# Antibody substitutions against a Spirochaetaceae ferredoxin-type domain

The site on this 2Fe-2S ferredoxin-type domain-containing protein from Spirochaetaceae posed a mixed chemical problem. Nonpolar side chains lay among glutamates and loop backbone, so an antibody Fv had to cover greasy surface without stranding polar groups. All structures and binding outcomes here were computed, not measured.

Target: MLIEFVLNDEPTSVEVPAYKRLADVLREGFNLTGLRSACGKGYCGLCTVVLNEELVYSCMIPVFQIRGKSVQTIEGYAETEGFNDVFEGFKEAGVHLCDYCAPTRTLTTGILLDRYVRPDARQIEEILSSVKCNCTPYETLKKGILLTSQIRQKRLKS

Starting Fv: VH: EVHLLESGGNLVQPGGSLRLSCAASGFVSPYSAMSWVRQAPGKGLEWVSGVNRFNGSTDYADAVKGRFTITRDNSKNTLYLQMNSLRAEDTAIYYCAKLKYRGRSLNMDSWGQGTLVTVSS VL: DIQMTQSPSSLSASVGDRVTITCQASQDINKFLAWYQQKPGKAPELRIYDASNLLTGVPSRFSGSGSGTDFTFTISSLQPEDIATYYCQQNKNPPLTFGPGTKVDIK

Structure prediction before any mutation:
Amino acid sequence: MLIEFVLNDEPTSVEVPAYKRLADVLREGFNLTGLRSACGKGYCGLCTVVLNEELVYSCMIPVFQIRGKSVQTIEGYAETEGFNDVFEGFKEAGVHLCDYCAPTRTLTTGILLDRYVRPDARQIEEILSSVKCNCTPYETLKKGILLTSQIRQKRLKS
Amino acid sequence: EVHLLESGGNLVQPGGSLRLSCAASGFVSPYSAMSWVRQAPGKGLEWVSGVNRFNGSTDYADAVKGRFTITRDNSKNTLYLQMNSLRAEDTAIYYCAKLKYRGRSLNMDSWGQGTLVTVSS
Amino acid sequence: DIQMTQSPSSLSASVGDRVTITCQASQDINKFLAWYQQKPGKAPELRIYDASNLLTGVPSRFSGSGSGTDFTFTISSLQPEDIATYYCQQNKNPPLTFGPGTKVDIK
Repeated sequence: MLIEFVLNDEPTSVEVPAYKRLADVLREGFNLTGLRSACGKGYCGLCTVVLNEELVYSCMIPVFQIRGKSVQTIEGYAETEGFNDVFEGFKEAGVHLCDYCAPTRTLTTGILLDRYVRPDARQIEEILSSVKCNCTPYETLKKGILLTSQIRQKRLKS
Repeated sequence: EVHLLESGGNLVQPGGSLRLSCAASGFVSPYSAMSWVRQAPGKGLEWVSGVNRFNGSTDYADAVKGRFTITRDNSKNTLYLQMNSLRAEDTAIYYCAKLKYRGRSLNMDSWGQGTLVTVSS
Repeated sequence: DIQMTQSPSSLSASVGDRVTITCQASQDINKFLAWYQQKPGKAPELRIYDASNLLTGVPSRFSGSGSGTDFTFTISSLQPEDIATYYCQQNKNPPLTFGPGTKVDIK
């Protein structure tokens, strides 16, 4: 099955079985290894990508569902100023992420703040709980998100 | 627009050491993949070494493995190549390149103008 | 390691001629292939990615094709500003090996 879509702002196509998981297509067909394939059942969240502006677990998306849609991974997001905001906010907060969760935590924080530049406590908790990783305490991650928000507000204001 | 400027190329004797620098300006993500590519006089391009996205893991061509070390200082937006145990065949112009994701893979989207390393007794 | 070869090593052609350069990989690289142009005295520049996709601003006379192990780069109507050496590169796996290059001149 030929599937046409936009990947990290570039029109592309792939020929694979319609039922193949999006996570596997992205990792195996496109070498996009910033997304992880751990649990395979929508639990750990390490496979998270952006599908038409929404965070989704790519391991739960059959590839035929992306036809004509836009997919963004951490690799594409890393080329944006929004990514730099997250990097600096996490650095300032003392956030130390393991190699396994760092792409996902960075992407989800960035997308949260694209949607809500001043997120409330519930919105922050939802994003933090969407990824199962114990490498960094929640209070440190929360501080990182809040500092990123301040940095982004200052950058957008000037 | 990304600008890359290599420096540190010099004349050195075989067995010597040299450190190349690549200063990046413009928009360069601290997680960008970067590479060193060399070109011996009158010869083709040879990939030397690279730093990978996110985890900063490094890869080397067999010809330089164990002798060259690539490092990145994100606070200074500078990529380094430490070259030890230099040989005559290491004589080349050394280019710094920033990789950008396009389509399926990372492509060397921005290049510096190169710095000349001459290894000669 | 994935070895890359190119043919021919050099060529001369007249303005307006069709020029074809071939590139072969030692193993299947799908479409993980780029073409670079290096004009004399200059750094290389990306022209084609994913075997066939032209970078924005690259003239339409340039094209690429192929998949797997065999790839072709074509200039449909050679122009004086196309004097350069052309390199293919596989970017599937490190080391990110280049082909040996094809020098293109005007006769």

Numbering is sequential along each chain. Antibody residues are labelled heavy-chain or light-chain, and unlabelled residues belong to the target. Each round was compared with the working design, the best so far, and substitutions were carried forward only where stated.

## Round 1: heavy-chain Arg104→Tyr

Heavy-chain Arg104, in CDR-H3, hydrogen-bonded to the Ser13 backbone and lay against Phe30. Tyrosine here was predicted to be severely damaging, and no reliable binding mode emerged. A rigid ring probably could not reproduce arginine's flexible reach to the backbone.

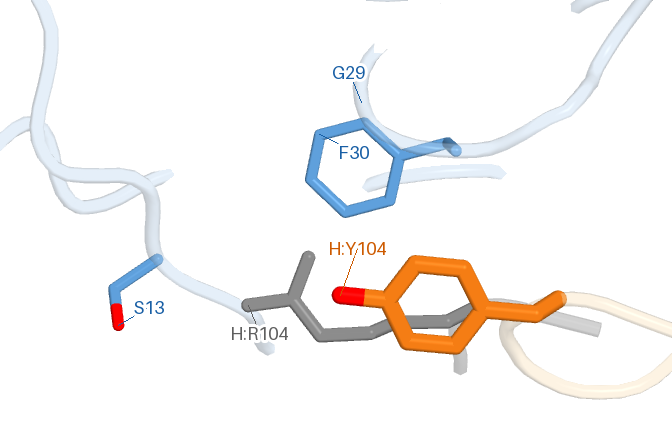
Heavy-chain Arg104→Tyr beside Ser13, Gly29 and Phe30, with the old side chain gray, the new one orange and target residues blue. Dashes in these pictures mark polar contacts in a single prediction; the description keeps to bonds found in a majority of the models.

## Round 2: heavy-chain Phe54→Tyr / light-chain Phe32→Asn

Heavy-chain Phe54 (CDR-H2), changed to tyrosine, had covered Ile74, Glu75 and Ala78. Light-chain Phe32 (CDR-L1), changed to asparagine, had touched Phe30 and Asn31. The pair was predicted to be highly damaging, leaving the Fv's placement uncertain. Both added polarity at packing positions, and either could have been responsible.

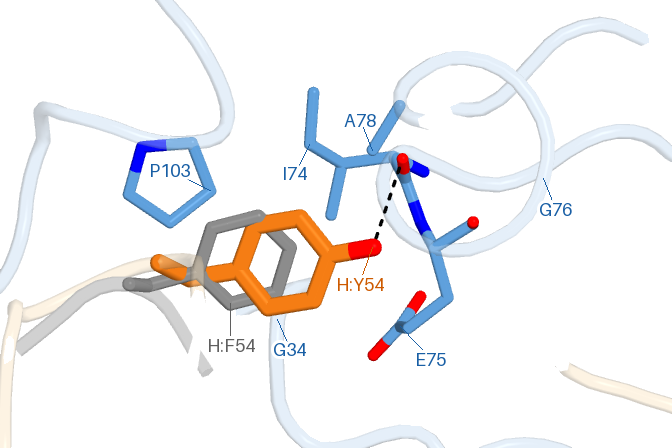
Heavy-chain Phe54→Tyr near Ile74, Glu75 and Ala78.

## Round 3: heavy-chain Tyr101→Arg / light-chain Tyr49→Trp

Arginine replaced heavy-chain Tyr101, a CDR-H3 residue resting on Leu32. Tryptophan replaced light-chain Tyr49, a framework residue that lay against Glu10 and hydrogen-bonded to it. The predicted effect was damaging, with no dependable complex. Charge beside a leucine or loss of the hydroxyl serving Glu10 could explain this.

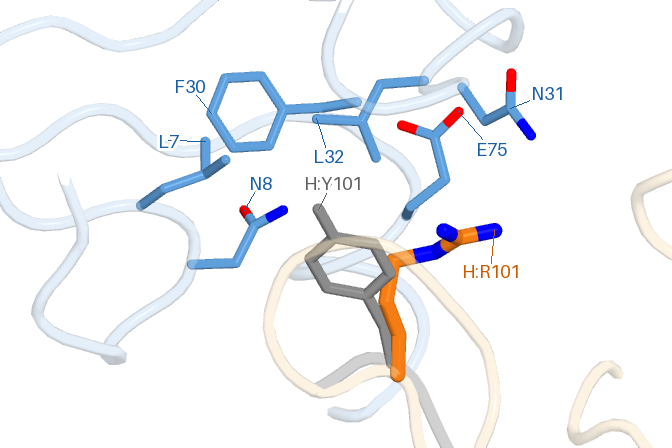
Heavy-chain Tyr101→Arg near Phe30, Asn31, Leu32 and Glu75.

## Round 4: heavy-chain Tyr31→His

Histidine replaced heavy-chain Tyr31, which lay in CDR-H1 against Phe83 and Phe87. This substitution was predicted to be severely damaging, and the interface could not be modelled reliably. The smaller, more polar imidazole probably suited this hydrophobic helix face poorly.

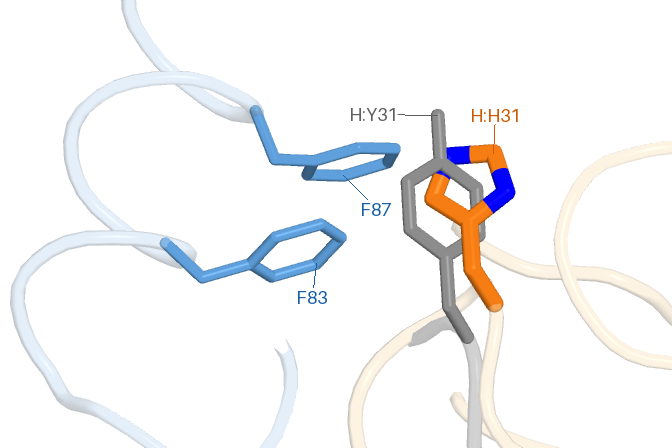
Heavy-chain Tyr31→His beside Phe83 and Phe87.

## Round 5: heavy-chain Asn55→Leu

Heavy-chain Asn55, in CDR-H2, touched Asp99. Leucine was predicted to be tolerated, with essentially no change, and was not retained. It only grazed Arg36, while heavy-chain Tyr31 gained Ala102 and heavy-chain Phe27 lost Glu81. The asparagine's contact thus appeared dispensable.

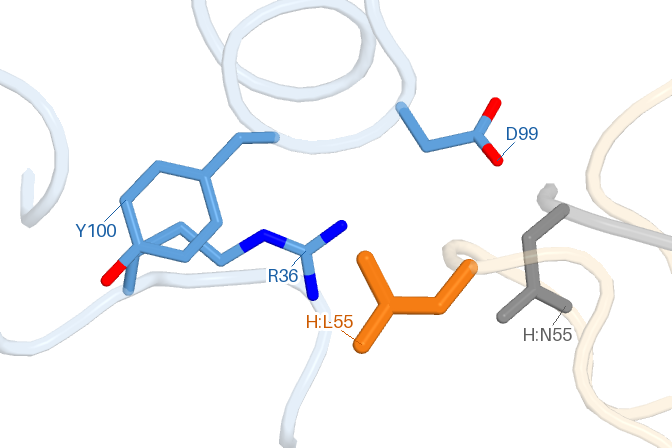
Heavy-chain Asn55→Leu near Arg36, Asp99 and Tyr100.

## Round 6: heavy-chain Ala33→Thr

Threonine replaced heavy-chain Ala33, a CDR-H1 residue with no persistent target contact. The substitution was predicted to be advantageous and entered the working design. Threonine also stayed clear of the target, and heavy-chain Arg53 stopped packing against Glu75. The contacts did not explain the gain, although the branched side chain may have altered loop support.

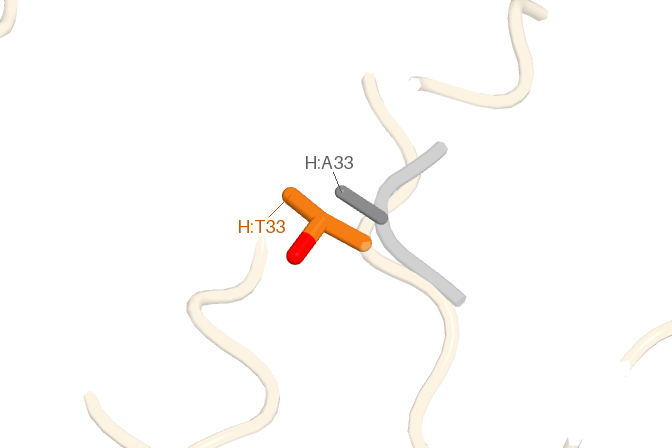
Heavy-chain Ala33→Thr, with no target residue close enough to draw.

## Round 7: heavy-chain Tyr101→Ser / Arg102→His / Arg104→Glu

These substitutions all fell in CDR-H3. Heavy-chain Tyr101 now hydrogen-bonded to the Phe30 and Asn31 backbone and touched Leu32 and Glu75. Heavy-chain Arg102 formed a salt bridge with Glu10, while heavy-chain Arg104 bonded to the Gly29 backbone and lay on Phe30.

The combination was predicted to be highly damaging and gave no credible docking. Removing a ring and making the loop more negative near Glu10 were plausible but inseparable causes.

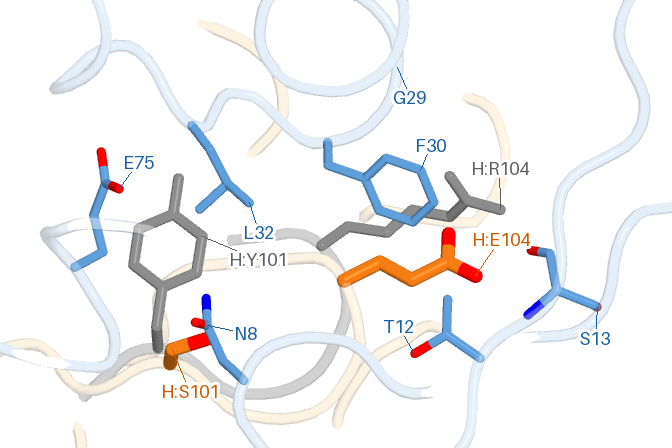
Heavy-chain Tyr101→Ser / Arg104→Glu near Gly29, Phe30, Leu32 and Glu75.

## Round 8: heavy-chain Phe27→Ser

Heavy-chain Phe27, in CDR-H1, lay across Glu79, Thr80 and Asn84. Serine was predicted to be damaging, and the binding mode became uncertain. Although these neighbors were polar, they apparently favored a broad, nonpolar ring over a small hydroxyl group.

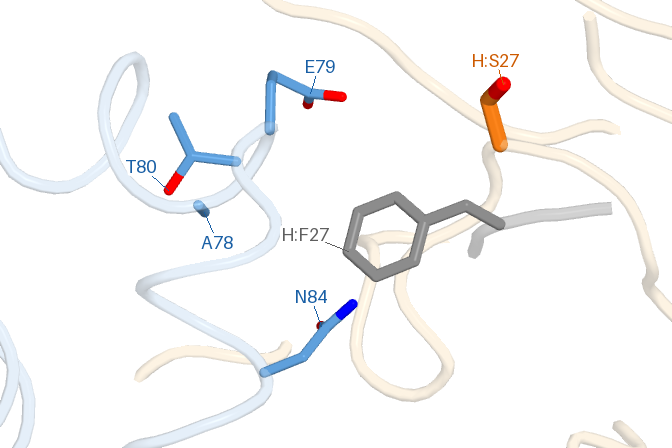
Heavy-chain Phe27→Ser near Glu79, Thr80 and Asn84.

## Round 9: heavy-chain Ser29→Gly / Gly103→Thr

Heavy-chain Ser29 (CDR-H1) hydrogen-bonded to the Ala78 backbone and touched Phe83, and heavy-chain Gly103 (CDR-H3) bonded to Glu10 through its own backbone. Replacing them with glycine and threonine, respectively, was predicted to be damaging. No trustworthy complex resulted, perhaps because one loop lost a hydroxyl or the other lost glycine's conformational freedom.

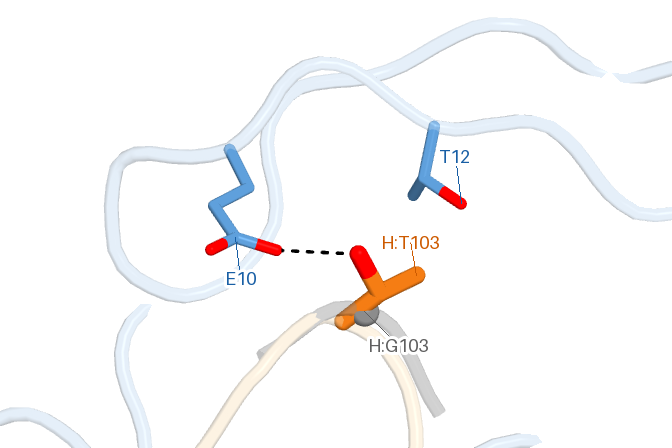
Heavy-chain Gly103→Thr beside Glu10 and Thr12.

## Round 10: heavy-chain Phe27→Thr / light-chain Phe32→Trp / Tyr49→His

Three aromatics were exchanged: heavy-chain Phe27 on Glu79, Thr80 and Asn84, light-chain Phe32 on Phe30 and Asn31, and light-chain Tyr49, bonded to Glu10. Together the substitutions were predicted to be severely damaging, with the interface unresolved. Losing the heavy-chain ring echoed round 8, but the bulkier tryptophan or shorter histidine may also have contributed.

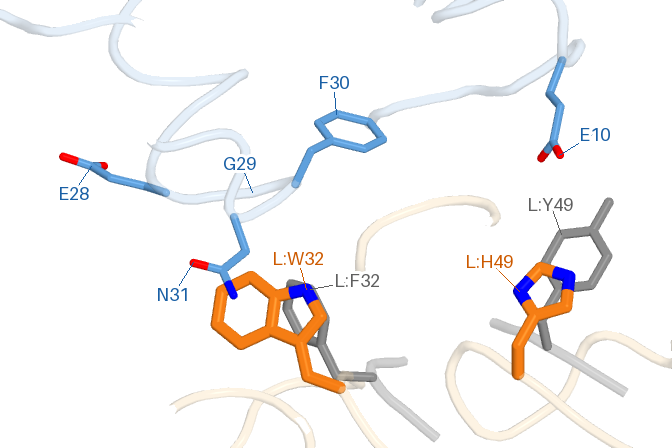
Light-chain Phe32→Trp / Tyr49→His near Glu10, Phe30 and Asn31.

## Round 11: heavy-chain Phe27→Arg / Pro30→Glu

Arginine replaced heavy-chain Phe27, alongside Glu79, Thr80 and Asn84, and glutamate replaced heavy-chain Pro30, which rested on Phe83 and Phe87. The prediction was strongly damaging, with no reliable placement. Any attraction between arginine and Glu79 was presumably outweighed by losing the aromatic ring, putting a carboxylate against phenylalanines, or both.

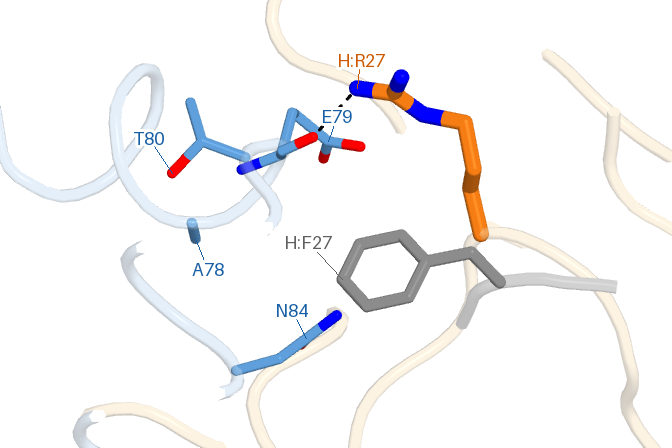
Heavy-chain Phe27→Arg near Glu79, Thr80 and Asn84.

## Round 12: heavy-chain Phe54→Leu / Asn55→Val / Ser105→Gly

Heavy-chain Phe54 now touched Gly34, Ile74 and Glu75, and its backbone hydrogen-bonded to Arg36. Heavy-chain Asn55 only brushed Arg36 and Asp99, and heavy-chain Ser105, in CDR-H3, had no lasting contact. The three substitutions were predicted to be strongly advantageous and joined the working design.

The leucine kept the phenylalanine's contacts and added Pro103, the valine met Thr33, and the glycine grazed Phe30. Heavy-chain Ser32 also gained a hydrogen bond to Glu79. Compact aliphatic side chains may have seated CDR-H2 better, but no substitution could be credited alone.

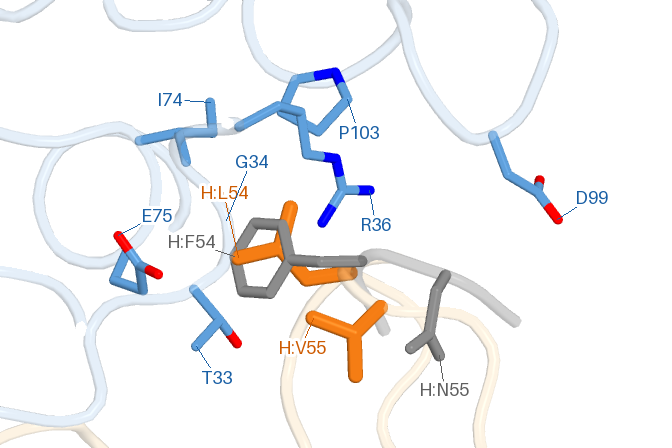
Heavy-chain Phe54→Leu / Asn55→Val near Thr33, Arg36, Ile74, Glu75 and Pro103.

## Round 13: heavy-chain Ser29→Asn / Ser32→Pro / light-chain Lys92→Gln

Heavy-chain Ser29 bonded to the Ala78 backbone and touched Phe83, heavy-chain Ser32 bonded to Glu79, and light-chain Lys92 (CDR-L3) bonded to Asn31 through its backbone. Replacing all three was predicted to be damaging.

The glutamine preserved the backbone bond, but the asparagine merely touched Ala78, and the proline, lacking a donor, lost Glu79. Heavy-chain Phe27 lost Thr80 and Asn84, and heavy-chain Leu54 its Arg36 bond. Disturbance of CDR-H1 probably outweighed new contacts from heavy-chain Tyr31 to Phe87 and heavy-chain Tyr101 to Asn31.

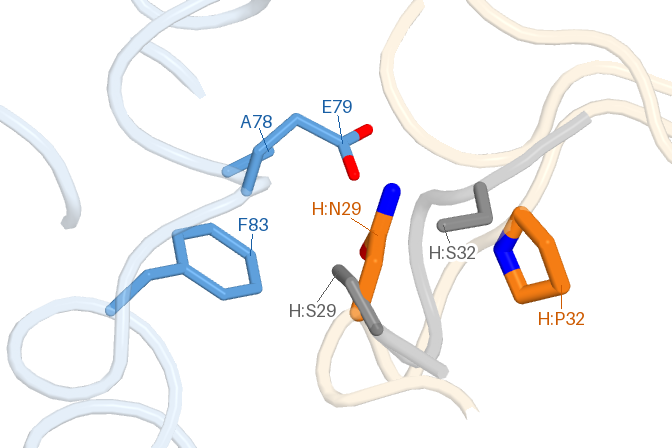
Heavy-chain Ser29→Asn / Ser32→Pro near Ala78, Glu79 and Phe83.

## Round 14: heavy-chain Leu54→Lys

Heavy-chain Leu54 sat among Gly34, Ile74, Glu75 and Pro103, with its backbone bonded to Arg36. Lysine was predicted to be severely damaging. It formed a salt bridge with Asp99 but abandoned all those contacts, suggesting that an ion pair could not replace nonpolar packing here.

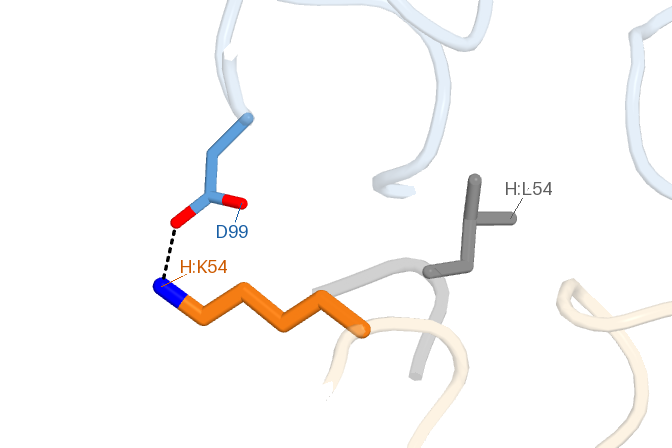
Heavy-chain Leu54→Lys and Asp99, with the earlier binder superimposed on the new pose.

## Round 15: heavy-chain Arg53→Glu / light-chain Leu96→Tyr

Neither heavy-chain Arg53 (CDR-H2) nor light-chain Leu96 (CDR-L3) consistently touched the target at this stage. Their replacement by glutamate and tyrosine was predicted to be advantageous, and both passed into the working design. Neither new residue made lasting contact, but heavy-chain Ser29 gained packing with Ala78, and heavy-chain Tyr31 with Ile74 and Ala78. The benefit was probably indirect, and its source remained unresolved.

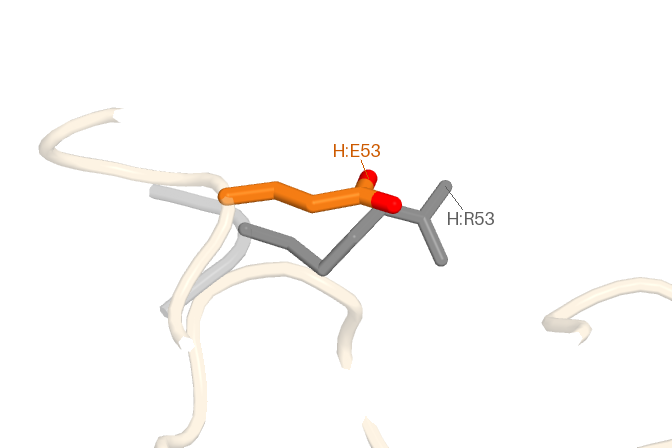
Heavy-chain Arg53→Glu, with no target residue near enough to show.

## Round 16: heavy-chain Ser29→Asp / Tyr101→Phe / Arg104→Phe

Heavy-chain Ser29 lay against Ala78 and Phe83. Heavy-chain Tyr101 bonded to the Asn31 backbone and touched Leu32 and Glu75, while heavy-chain Arg104 bonded to the Ser13 backbone and rested on Phe30. The set was predicted to be highly damaging and yielded no convincing complex. The phenylalanines lacked side-chain hydrogen-bond donors and aspartate brought charge to a nonpolar patch, any of which could have mattered.

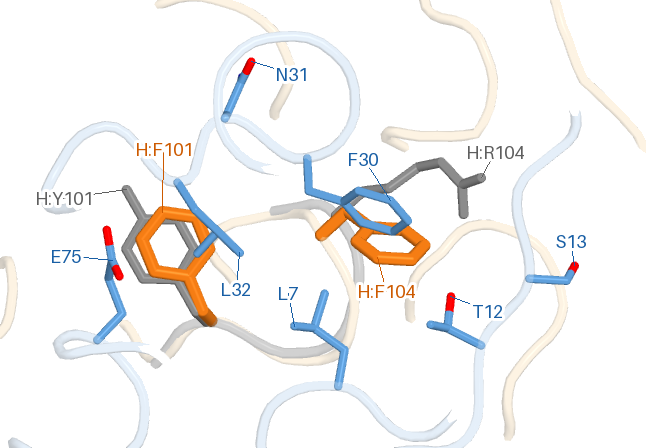
Heavy-chain Tyr101→Phe / Arg104→Phe near Ser13, Phe30, Asn31 and Leu32, with the variant superimposed on the earlier design's pose.

## Round 17: heavy-chain Tyr31→Ala

Heavy-chain Tyr31 now spanned Ile74, Ala78, Phe83 and Pro103. Truncation to alanine was predicted to be damaging. Alanine reached only Ala78 and Phe83, and heavy-chain Leu54 shifted toward Phe83 and Ala102, losing Gly34 and its Arg36 bond. Together with round 4, this suggested that the position needed both size and substantial nonpolar surface.

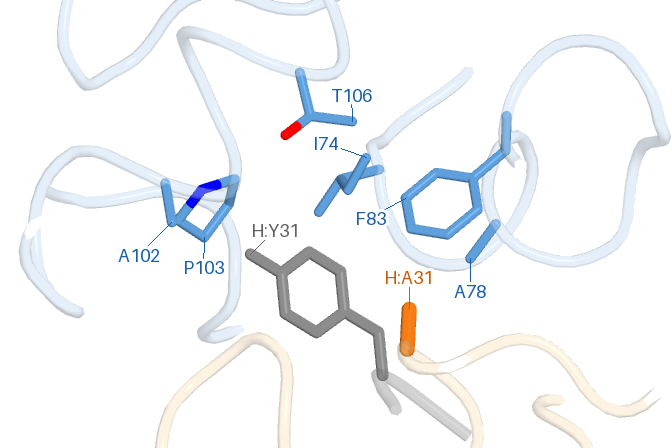
Heavy-chain Tyr31→Ala near Ile74, Ala78, Phe83 and Pro103.

## The final design and the target's preferences

The round 15 design was best overall, with a confidently modelled interface and much better predicted binding than the start. It carried heavy-chain Ala33→Thr / Arg53→Glu / Phe54→Leu / Asn55→Val / Ser105→Gly and light-chain Leu96→Tyr.

Final Fv: VH: EVHLLESGGNLVQPGGSLRLSCAASGFVSPYSTMSWVRQAPGKGLEWVSGVNELVGSTDYADAVKGRFTITRDNSKNTLYLQMNSLRAEDTAIYYCAKLKYRGRGLNMDSWGQGTLVTVSS VL: DIQMTQSPSSLSASVGDRVTITCQASQDINKFLAWYQQKPGKAPELRIYDASNLLTGVPSRFSGSGSGTDFTFTISSLQPEDIATYYCQQNKNPPYTFGPGTKVDIK

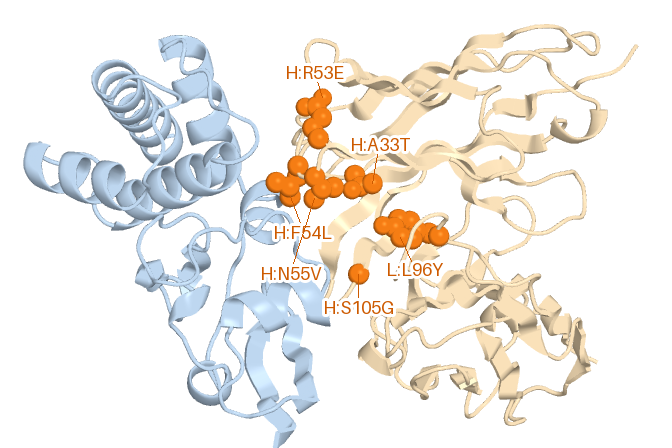
The final complex, with the target pale blue, the binder pale orange and side chains differing from the start as orange spheres.

On the helical surface around Ile74, Ala78, Phe83, Phe87 and Pro103, the predictions favored nonpolar cover from heavy-chain Phe27, Pro30, Tyr31 and Leu54, with heavy-chain Val55 on nearby Thr33. Glu79 was met by a hydroxyl from heavy-chain Ser32 and a positive charge from heavy-chain Lys98.

Along the strand and loop, they favored donors with reach: heavy-chain Arg104 and Tyr101 to the target backbone, and heavy-chain Arg102 and light-chain Tyr49 to Glu10. Light-chain Phe32 covered Phe30 and Asn31. Of these, only heavy-chain Arg104 was changed alone.

The predictions most clearly disfavored smaller or more polar replacements for heavy-chain Phe27 and Tyr31, lysine at heavy-chain position 54, and tyrosine in place of heavy-chain Arg104. They favored leaving those aromatic and arginine anchors intact while adjusting CDR-H2 and residues just outside the interface.